Biochemist: The target is a DUF721 domain-containing protein from Xanthomonadales, possibly just one domain: MARYPALGETLQDMPSLAALVAEARRIGDLDQRLRAVLPPRLAAQCRLANCRDGQLVFLARTPEWASKLRLSSRQLLDEAKLALAVEDLRLTVKVARPDANSPFA

The starting antibody Fv, numbered sequentially along each chain, is: VH: EVQLVESGGGLVQPGGSLRLSCAASGFTISGFEIHWVRQAPGKGLEWVGWILASDGNTNYADSVKGRFTISADTSKNTAYLQMNSLRAEDTAVYYCARPAKPDPGSTELQDYLEYWGQGTLVTVSS VL: DIQMTQSPSSLSASVGDRVTITCRASQDIRSYLAWYQQKPGKAPKLLIYSASTLQSGVPSRFSGSGSGTDFTLTISSLQPEDFATYYCQQYYSDPFTFGQGTKVEIK

Modelled complex:
Amino acid sequence: MARYPALGETLQDMPSLAALVAEARRIGDLDQRLRAVLPPRLAAQCRLANCRDGQLVFLARTPEWASKLRLSSRQLLDEAKLALAVEDLRLTVKVARPDANSPFA
Amino acid sequence: EVQLVESGGGLVQPGGSLRLSCAASGFTISGFEIHWVRQAPGKGLEWVGWILASDGNTNYADSVKGRFTISADTSKNTAYLQMNSLRAEDTAVYYCARPAKPDPGSTELQDYLEYWGQGTLVTVSS
Amino acid sequence: DIQMTQSPSSLSASVGDRVTITCRASQDIRSYLAWYQQKPGKAPKLLIYSASTLQSGVPSRFSGSGSGTDFTLTISSLQPEDFATYYCQQYYSDPFTFGQGTKVEIK
Repeated sequence: MARYPALGETLQDMPSLAALVAEARRIGDLDQRLRAVLPPRLAAQCRLANCRDGQLVFLARTPEWASKLRLSSRQLLDEAKLALAVEDLRLTVKVARPDANSPFA
Repeated sequence: EVQLVESGGGLVQPGGSLRLSCAASGFTISGFEIHWVRQAPGKGLEWVGWILASDGNTNYADSVKGRFTISADTSKNTAYLQMNSLRAEDTAVYYCARPAKPDPGSTELQDYLEYWGQGTLVTVSS
Repeated sequence: DIQMTQSPSSLSASVGDRVTITCRASQDIRSYLAWYQQKPGKAPKLLIYSASTLQSGVPSRFSGSGSGTDFTLTISSLQPEDFATYYCQQYYSDPFTFGQGTKVEIK
């Protein structure tokens, strides 16, 4: 009798590269949908960073744009609740670090 | 009181260069966009571009991209418009303008141009 | 780019007249619309923002209405100091764009 469990069972319990790619695509699609409810000049200055555990995290390019983005919190949350089919969601706005890893570089 | 004062306008030949200044007082430019808007004689208003003085980020109208550069010197509280490769159609009064200050009680973007300078005339002519 | 079209390009009116100027955006700009007044040799002066909100210090005879693509500036009773050129402007998207202007002249 083989010492190893069925390989399919072990792989089912671990995150796959396909699952990571699907999550990145989901965040990208959600980003596009959510930013479409913003004025384009504001949409250009922010990006969705992640959405998990009931928390929607946006990055703004600068503190000035972060302040403007927070004014649109209800619009973003209303659309995100529809897109995710959830009733409870919180928005967090952070300022992107000015480095090469910034989504605005 | 908030004031913007343009200077540096004058007569220049086609292909020439000119630098305009926008001196601000009554507020610190490092928290604001500074916009340039121009108006050809007898014509309407045309947006030229903006700079966010805090990080130097800019945006330009297609008609001036690659020829005009907006900059800011926060230590002098002054924005600049460097105009190169000037053409006859660049002849205009050039205004600098500042958007409204964001109101924390608002639920909307408030980037309408609340304060304007008096303008400076640039004439591009042989 | 969002094109802004004003109508009429000019009008003649008498003191006391009701004046209406329209502005149409080429796409939905919600209420991100401003109106400016400009007199000869002067900088534009902000009258109205957010389509209908009167700027501080602007007389109450000025009003704005509309949302989406169709906007109106109304002067309820024209005064001698109101003879000027009026511009609408969208601030929804870069580039900021202005209507071509409406010149209000004395009849």

Where is the site?

Structural biologist: It spans target Val37 to Gln45 and Arg61 to Gln75, mostly helical, with Pro39, Arg61 and Thr62 in loops. All structures and binding outcomes here are computed, not measured.

Biochemist: Light Ser93 in CDR-L3 rests against target Pro40. Is S93T likely to reinforce the interaction?

Structural biologist: No, it likely undermines it. Threonine still touches Pro40, so the contacts don't explain the decline.

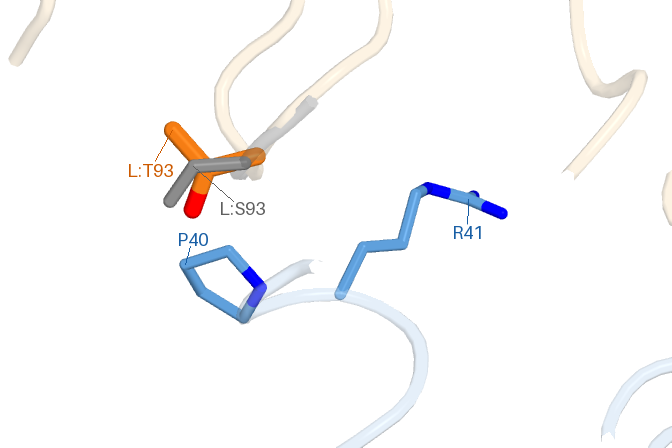
Light S93T near target Pro40 and Arg41, with the old side chain gray, the new one orange and target residues blue. Only one of the repeated predictions is pictured each time, with dashes for its possible hydrogen bonds; the discussion ignores those that don't recur across predictions.

Biochemist: Light Asp94 forms a salt bridge with target Arg41. What is your best estimate for D94E?

Structural biologist: It weakens binding greatly, by this estimate, and no reliable pose emerges. The charge is unchanged, so the extra length probably misplaces the carboxylate.

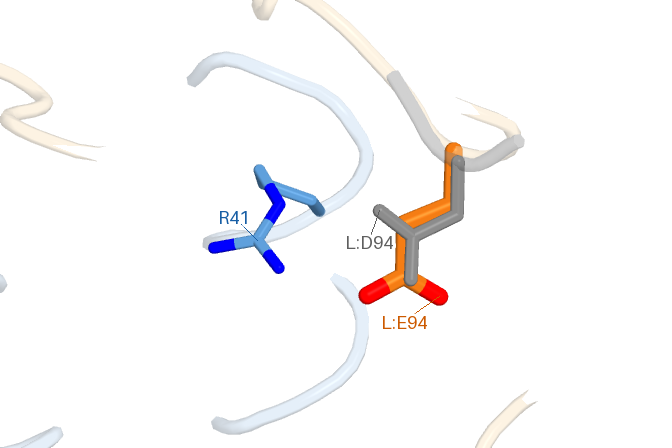
Light D94E near target Arg41, overlaid on the earlier pose.

Biochemist: Heavy Leu52 contacts target Thr62 and Glu64, light Tyr32 contacts Pro39, and light Tyr92 contacts Pro39 and Pro40. Will heavy L52M + light Y32F + light Y92M engage the target more strongly?

Structural biologist: Yes, more strongly in the prediction, making this the current lead. Heavy Met52 trades Thr62 for Trp65, and light Phe32 keeps Pro39. Light Met92 keeps both prolines and adds a backbone-to-backbone hydrogen bond with Arg41. Heavy Glu33 and Asp111 gain packing against target Trp65 and Lys68, respectively. Flexible methionines may settle in better, but no single substitution can take the credit.

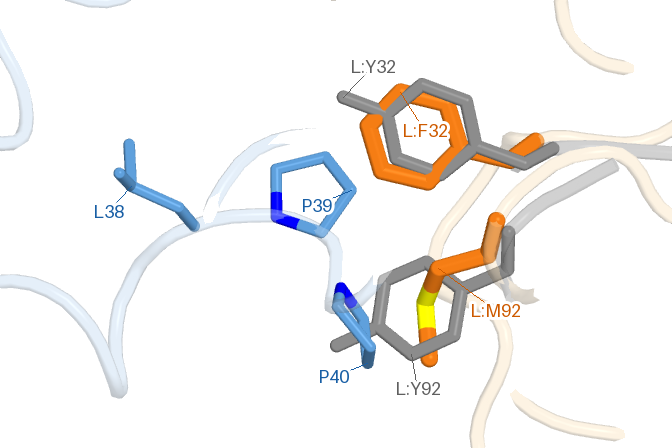
Light Y92M and Y32F near target Leu38, Pro39 and Pro40.

Biochemist: Light Phe96 lies against target Arg41. Would you label F96Q gain, loss or neutral?

Structural biologist: A large predicted loss. Glutamine only grazes Arg41, which probably benefits from an aromatic face beside it.

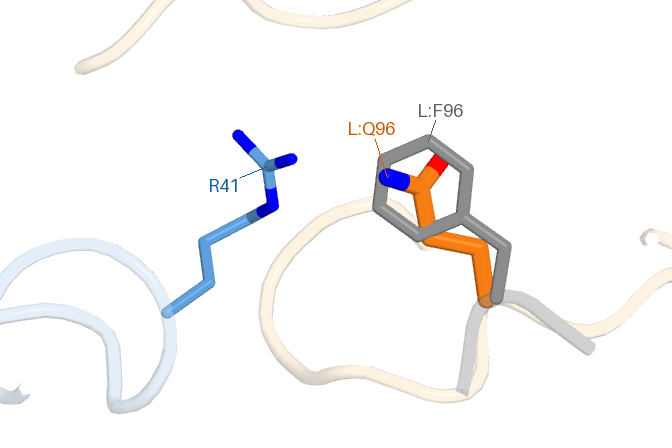
Light F96Q near target Arg41.

Biochemist: With light F96D replacing that same ring beside Arg41, is binding preserved, improved or reduced?

Structural biologist: Sharply reduced, the prediction says, with no dependable pose. An opposite charge apparently cannot replace the ring's packing.

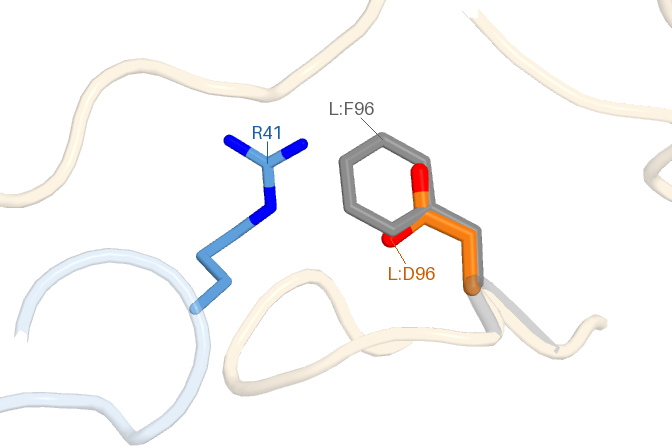
Light F96D near target Arg41, overlaid on the earlier pose.

Biochemist: Light Phe32 in CDR-L1 sits against target Pro39. Is F32L likely to reinforce the interaction?

Structural biologist: Yes, likely so, and it becomes the current lead. Leucine keeps Pro39, and light Arg30 now packs there too. The smaller hydrophobic side chain may let the loop nestle closer.

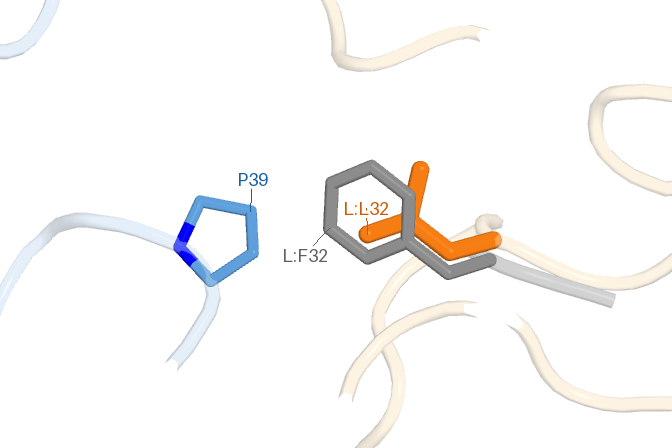
Light F32L near target Pro39.

Biochemist: Heavy Ser30 in CDR-H1 only brushes target Glu64. How do you estimate S30K?

Structural biologist: It roughly preserves binding, by this estimate, and the current lead stays. Lysine also barely reaches Glu64, probably too peripheral for its charge to help.

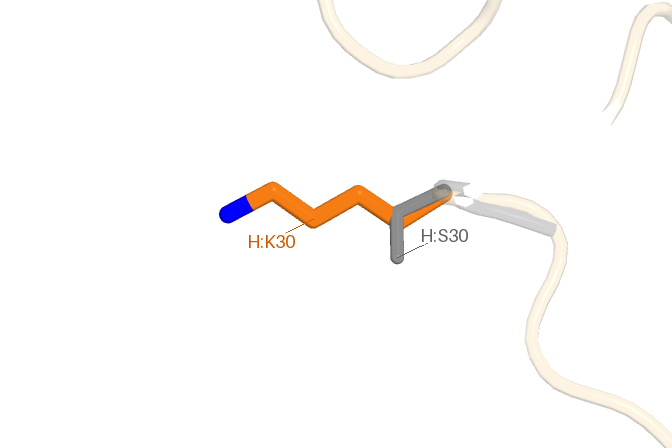
Heavy S30K, with no target residue close enough to draw.

Biochemist: Heavy Ser106 grazes target Leu71, light Leu32 contacts Pro39, and light Ser93 contacts Pro40. Will heavy S106A + light L32V + light S93M engage more strongly?

Structural biologist: No, far less strongly, as modelled. Ala106 and Met93 keep similar contacts, but Val32 has no stable partner. Heavy Thr107 loses its backbone hydrogen bond to target Gln75, and heavy Leu109 loses Lys68. Valine may be too short, though the substitutions aren't separated.

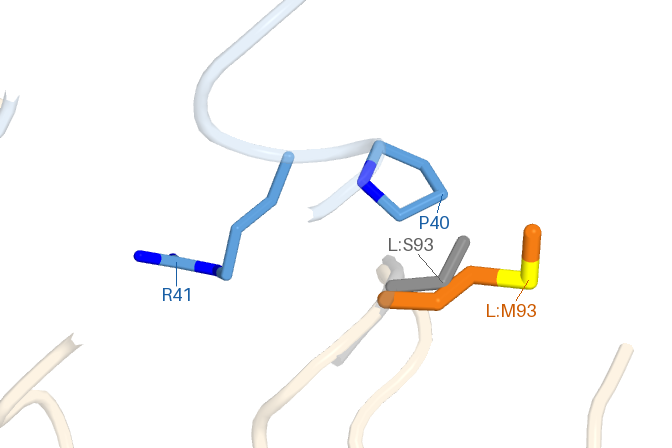
Light S93M near target Pro40 and Arg41.

Biochemist: Light Met92 covers both target prolines and bonds to Arg41 through the backbone. Is M92E a gain, a loss or neutral?

Structural biologist: A large computed loss, without a trustworthy pose. Burying a carboxylate against nonpolar proline rings is probably costly.

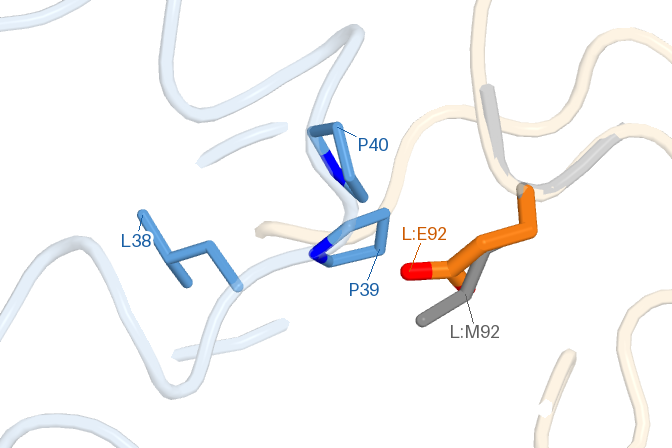
Light M92E near target Leu38, Pro39 and Pro40, overlaid on the earlier pose.

Biochemist: Light Leu32 rests on target Pro39. Does L32N preserve, improve or reduce binding?

Structural biologist: Predicted binding is greatly reduced. Asparagine makes no lasting contact, light Arg30 loses Pro39, and heavy Leu109 loses Lys68. Asparagine is close to leucine in size, so polarity is the likely problem.

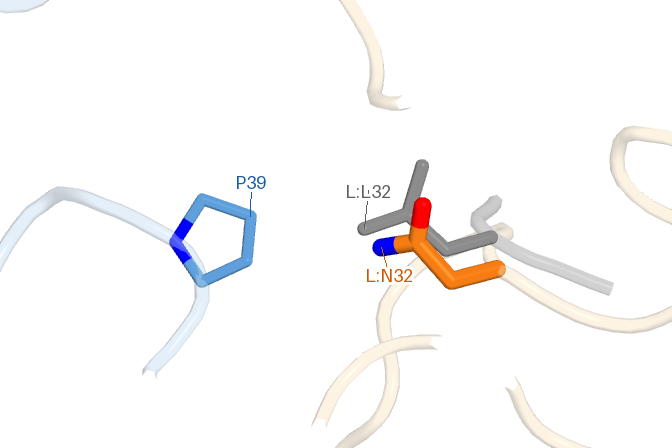
Light L32N near target Pro39.

Biochemist: Heavy Trp50 in CDR-H2 packs against target Trp65. Is W50I likely to reinforce the interaction?

Structural biologist: No, it likely undermines it severely, and the pose becomes uncertain. Isoleucine is hydrophobic but presumably cannot replace the broad indole surface.

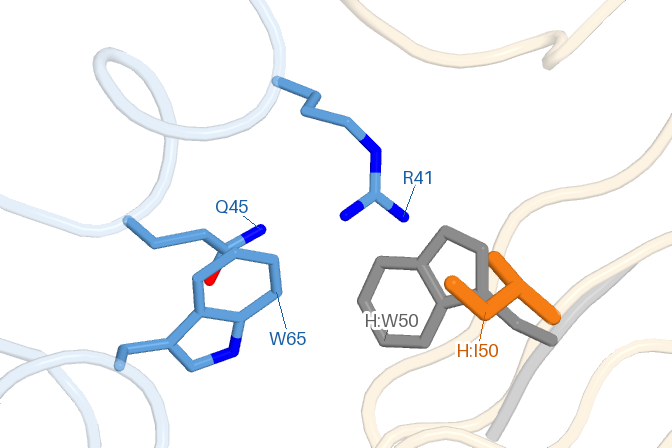
Heavy W50I near target Arg41, Gln45 and Trp65, overlaid on the earlier pose.

Biochemist: Heavy Phe32 skims target Glu64, heavy Met52 contacts Glu64 and Trp65, and light Phe96 contacts Arg41. What is your estimate for heavy F32R + heavy M52L + light F96Y?

Structural biologist: Much weaker binding, by this estimate. Arg32 finds no steady partner, Leu52 returns from Trp65 to Thr62, and Tyr96 keeps Arg41. Heavy Glu33 loses Trp65, and heavy Asn57 loses Arg61. Poorer coverage of Trp65 may contribute, but the blame can't be apportioned.

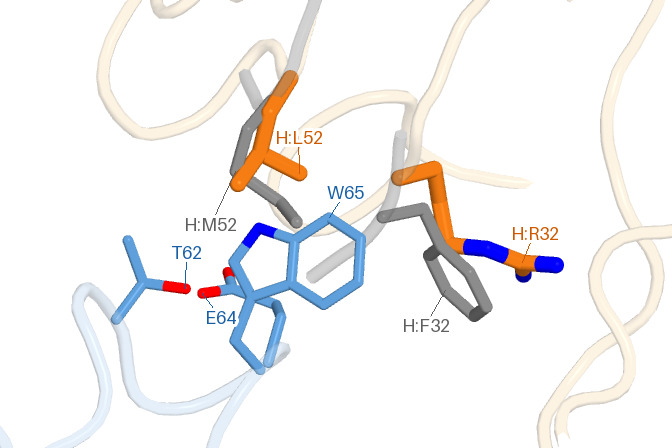
Heavy M52L and F32R near target Thr62, Glu64 and Trp65.

Biochemist: Heavy Glu108 hydrogen-bonds to target Gln75. Light Arg30 bonds to the Val37 backbone and touches Pro39, while light Met92 contacts both prolines and the Arg41 backbone. Will heavy E108Y + light R30F + light M92V engage more strongly?

Structural biologist: No, far less strongly in the prediction, with no convincing pose. Phenylalanine cannot donate arginine's hydrogen bond and valine lacks methionine's reach, but any of the three could be responsible.

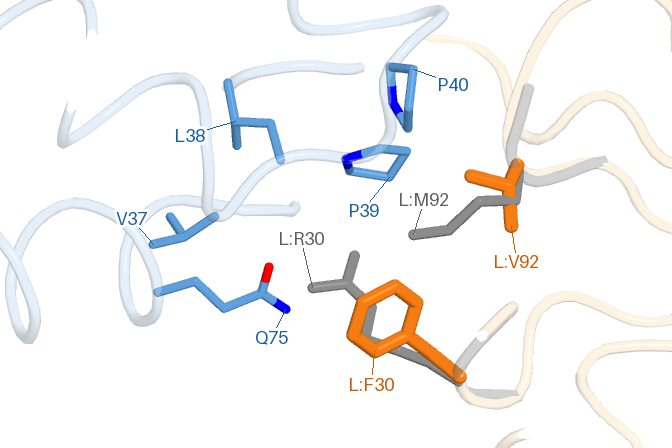
Light R30F and M92V with target Val37, Leu38, Pro39, Pro40 and Gln75, overlaid on the earlier pose.

Biochemist: Heavy Asn57 contacts target Arg61, heavy Glu108 bonds to Gln75, and light Ser93 contacts Pro40. How would you label heavy N57W + heavy E108V + light S93L?

Structural biologist: A large predicted loss, with no reliable pose. Valine cannot make that side-chain hydrogen bond, and the other two may add crowding. Their effects remain entangled.

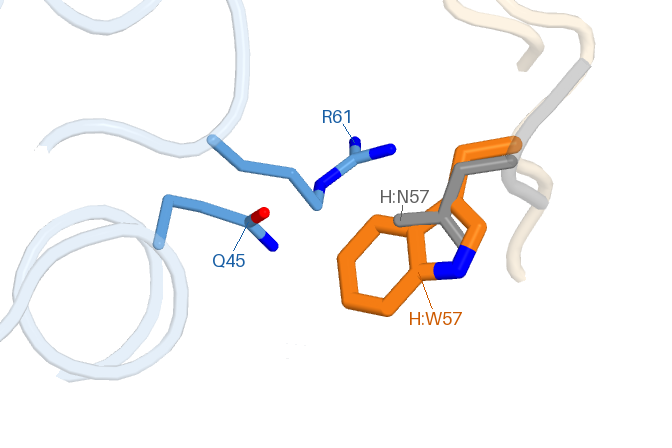
Heavy N57W near target Gln45 and Arg61.

Biochemist: Heavy Gly31 grazes target Glu64, heavy Glu33 forms salt bridges with Arg41 and Lys68 and touches Trp65, and heavy Asn57 contacts Arg61. Is binding preserved, improved or reduced by heavy G31A + E33A + N57S?

Structural biologist: Greatly reduced, as computed, and the pose is unresolved. Losing the Glu33 carboxylate is the natural suspect, though this design doesn't isolate it.

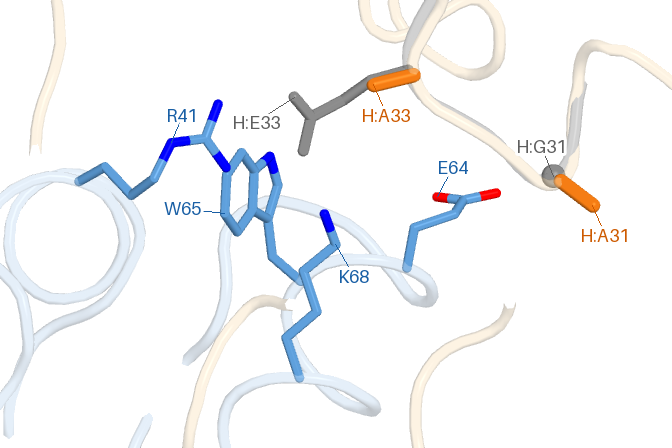
Heavy E33A and G31A near target Arg41, Glu64, Trp65 and Lys68, overlaid on the earlier pose.

Biochemist: Which design is best overall?

Structural biologist: The one carrying heavy L52M + light Y32L + light Y92M, predicted to bind far better than the start, with a confidently modelled interface: VH: EVQLVESGGGLVQPGGSLRLSCAASGFTISGFEIHWVRQAPGKGLEWVGWIMASDGNTNYADSVKGRFTISADTSKNTAYLQMNSLRAEDTAVYYCARPAKPDPGSTELQDYLEYWGQGTLVTVSS VL: DIQMTQSPSSLSASVGDRVTITCRASQDIRSLLAWYQQKPGKAPKLLIYSASTLQSGVPSRFSGSGSGTDFTLTISSLQPEDFATYYCQQYMSDPFTFGQGTKVEIK

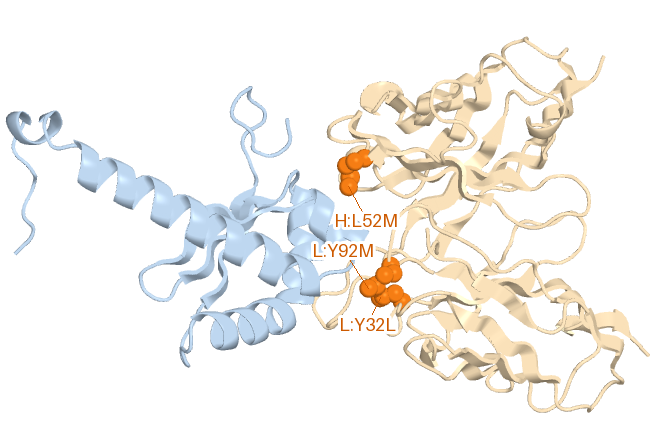
The final complex, with the target pale blue, the binder pale orange and side chains differing from the start as orange spheres.

Biochemist: What does this target want from a binder?

Structural biologist: The predictions favor acids and an aromatic ring around target Arg41: heavy Glu33, heavy Asp111, light Asp94 and light Phe96, with the two heavy acids also pairing with Lys68. Target Pro39 and Pro40 suit nonpolar partners, light Leu32 and Met92, with small light Ser93 alongside. Target Trp65 suits the broad ring of heavy Trp50, accompanied by Met52. Heavy Leu109 adds packing, while hydrogen bonds link light Arg30 to Val37, heavy Ser54 to Glu64, and heavy Thr107 and Glu108 to Gln75, though their individual worth is untested.

The predictions disfavor asparagine at light 32, glutamate at light 92, and giving up the rings at light 96 or heavy 50. Even conservative substitutions, light D94E and S93T, are best avoided.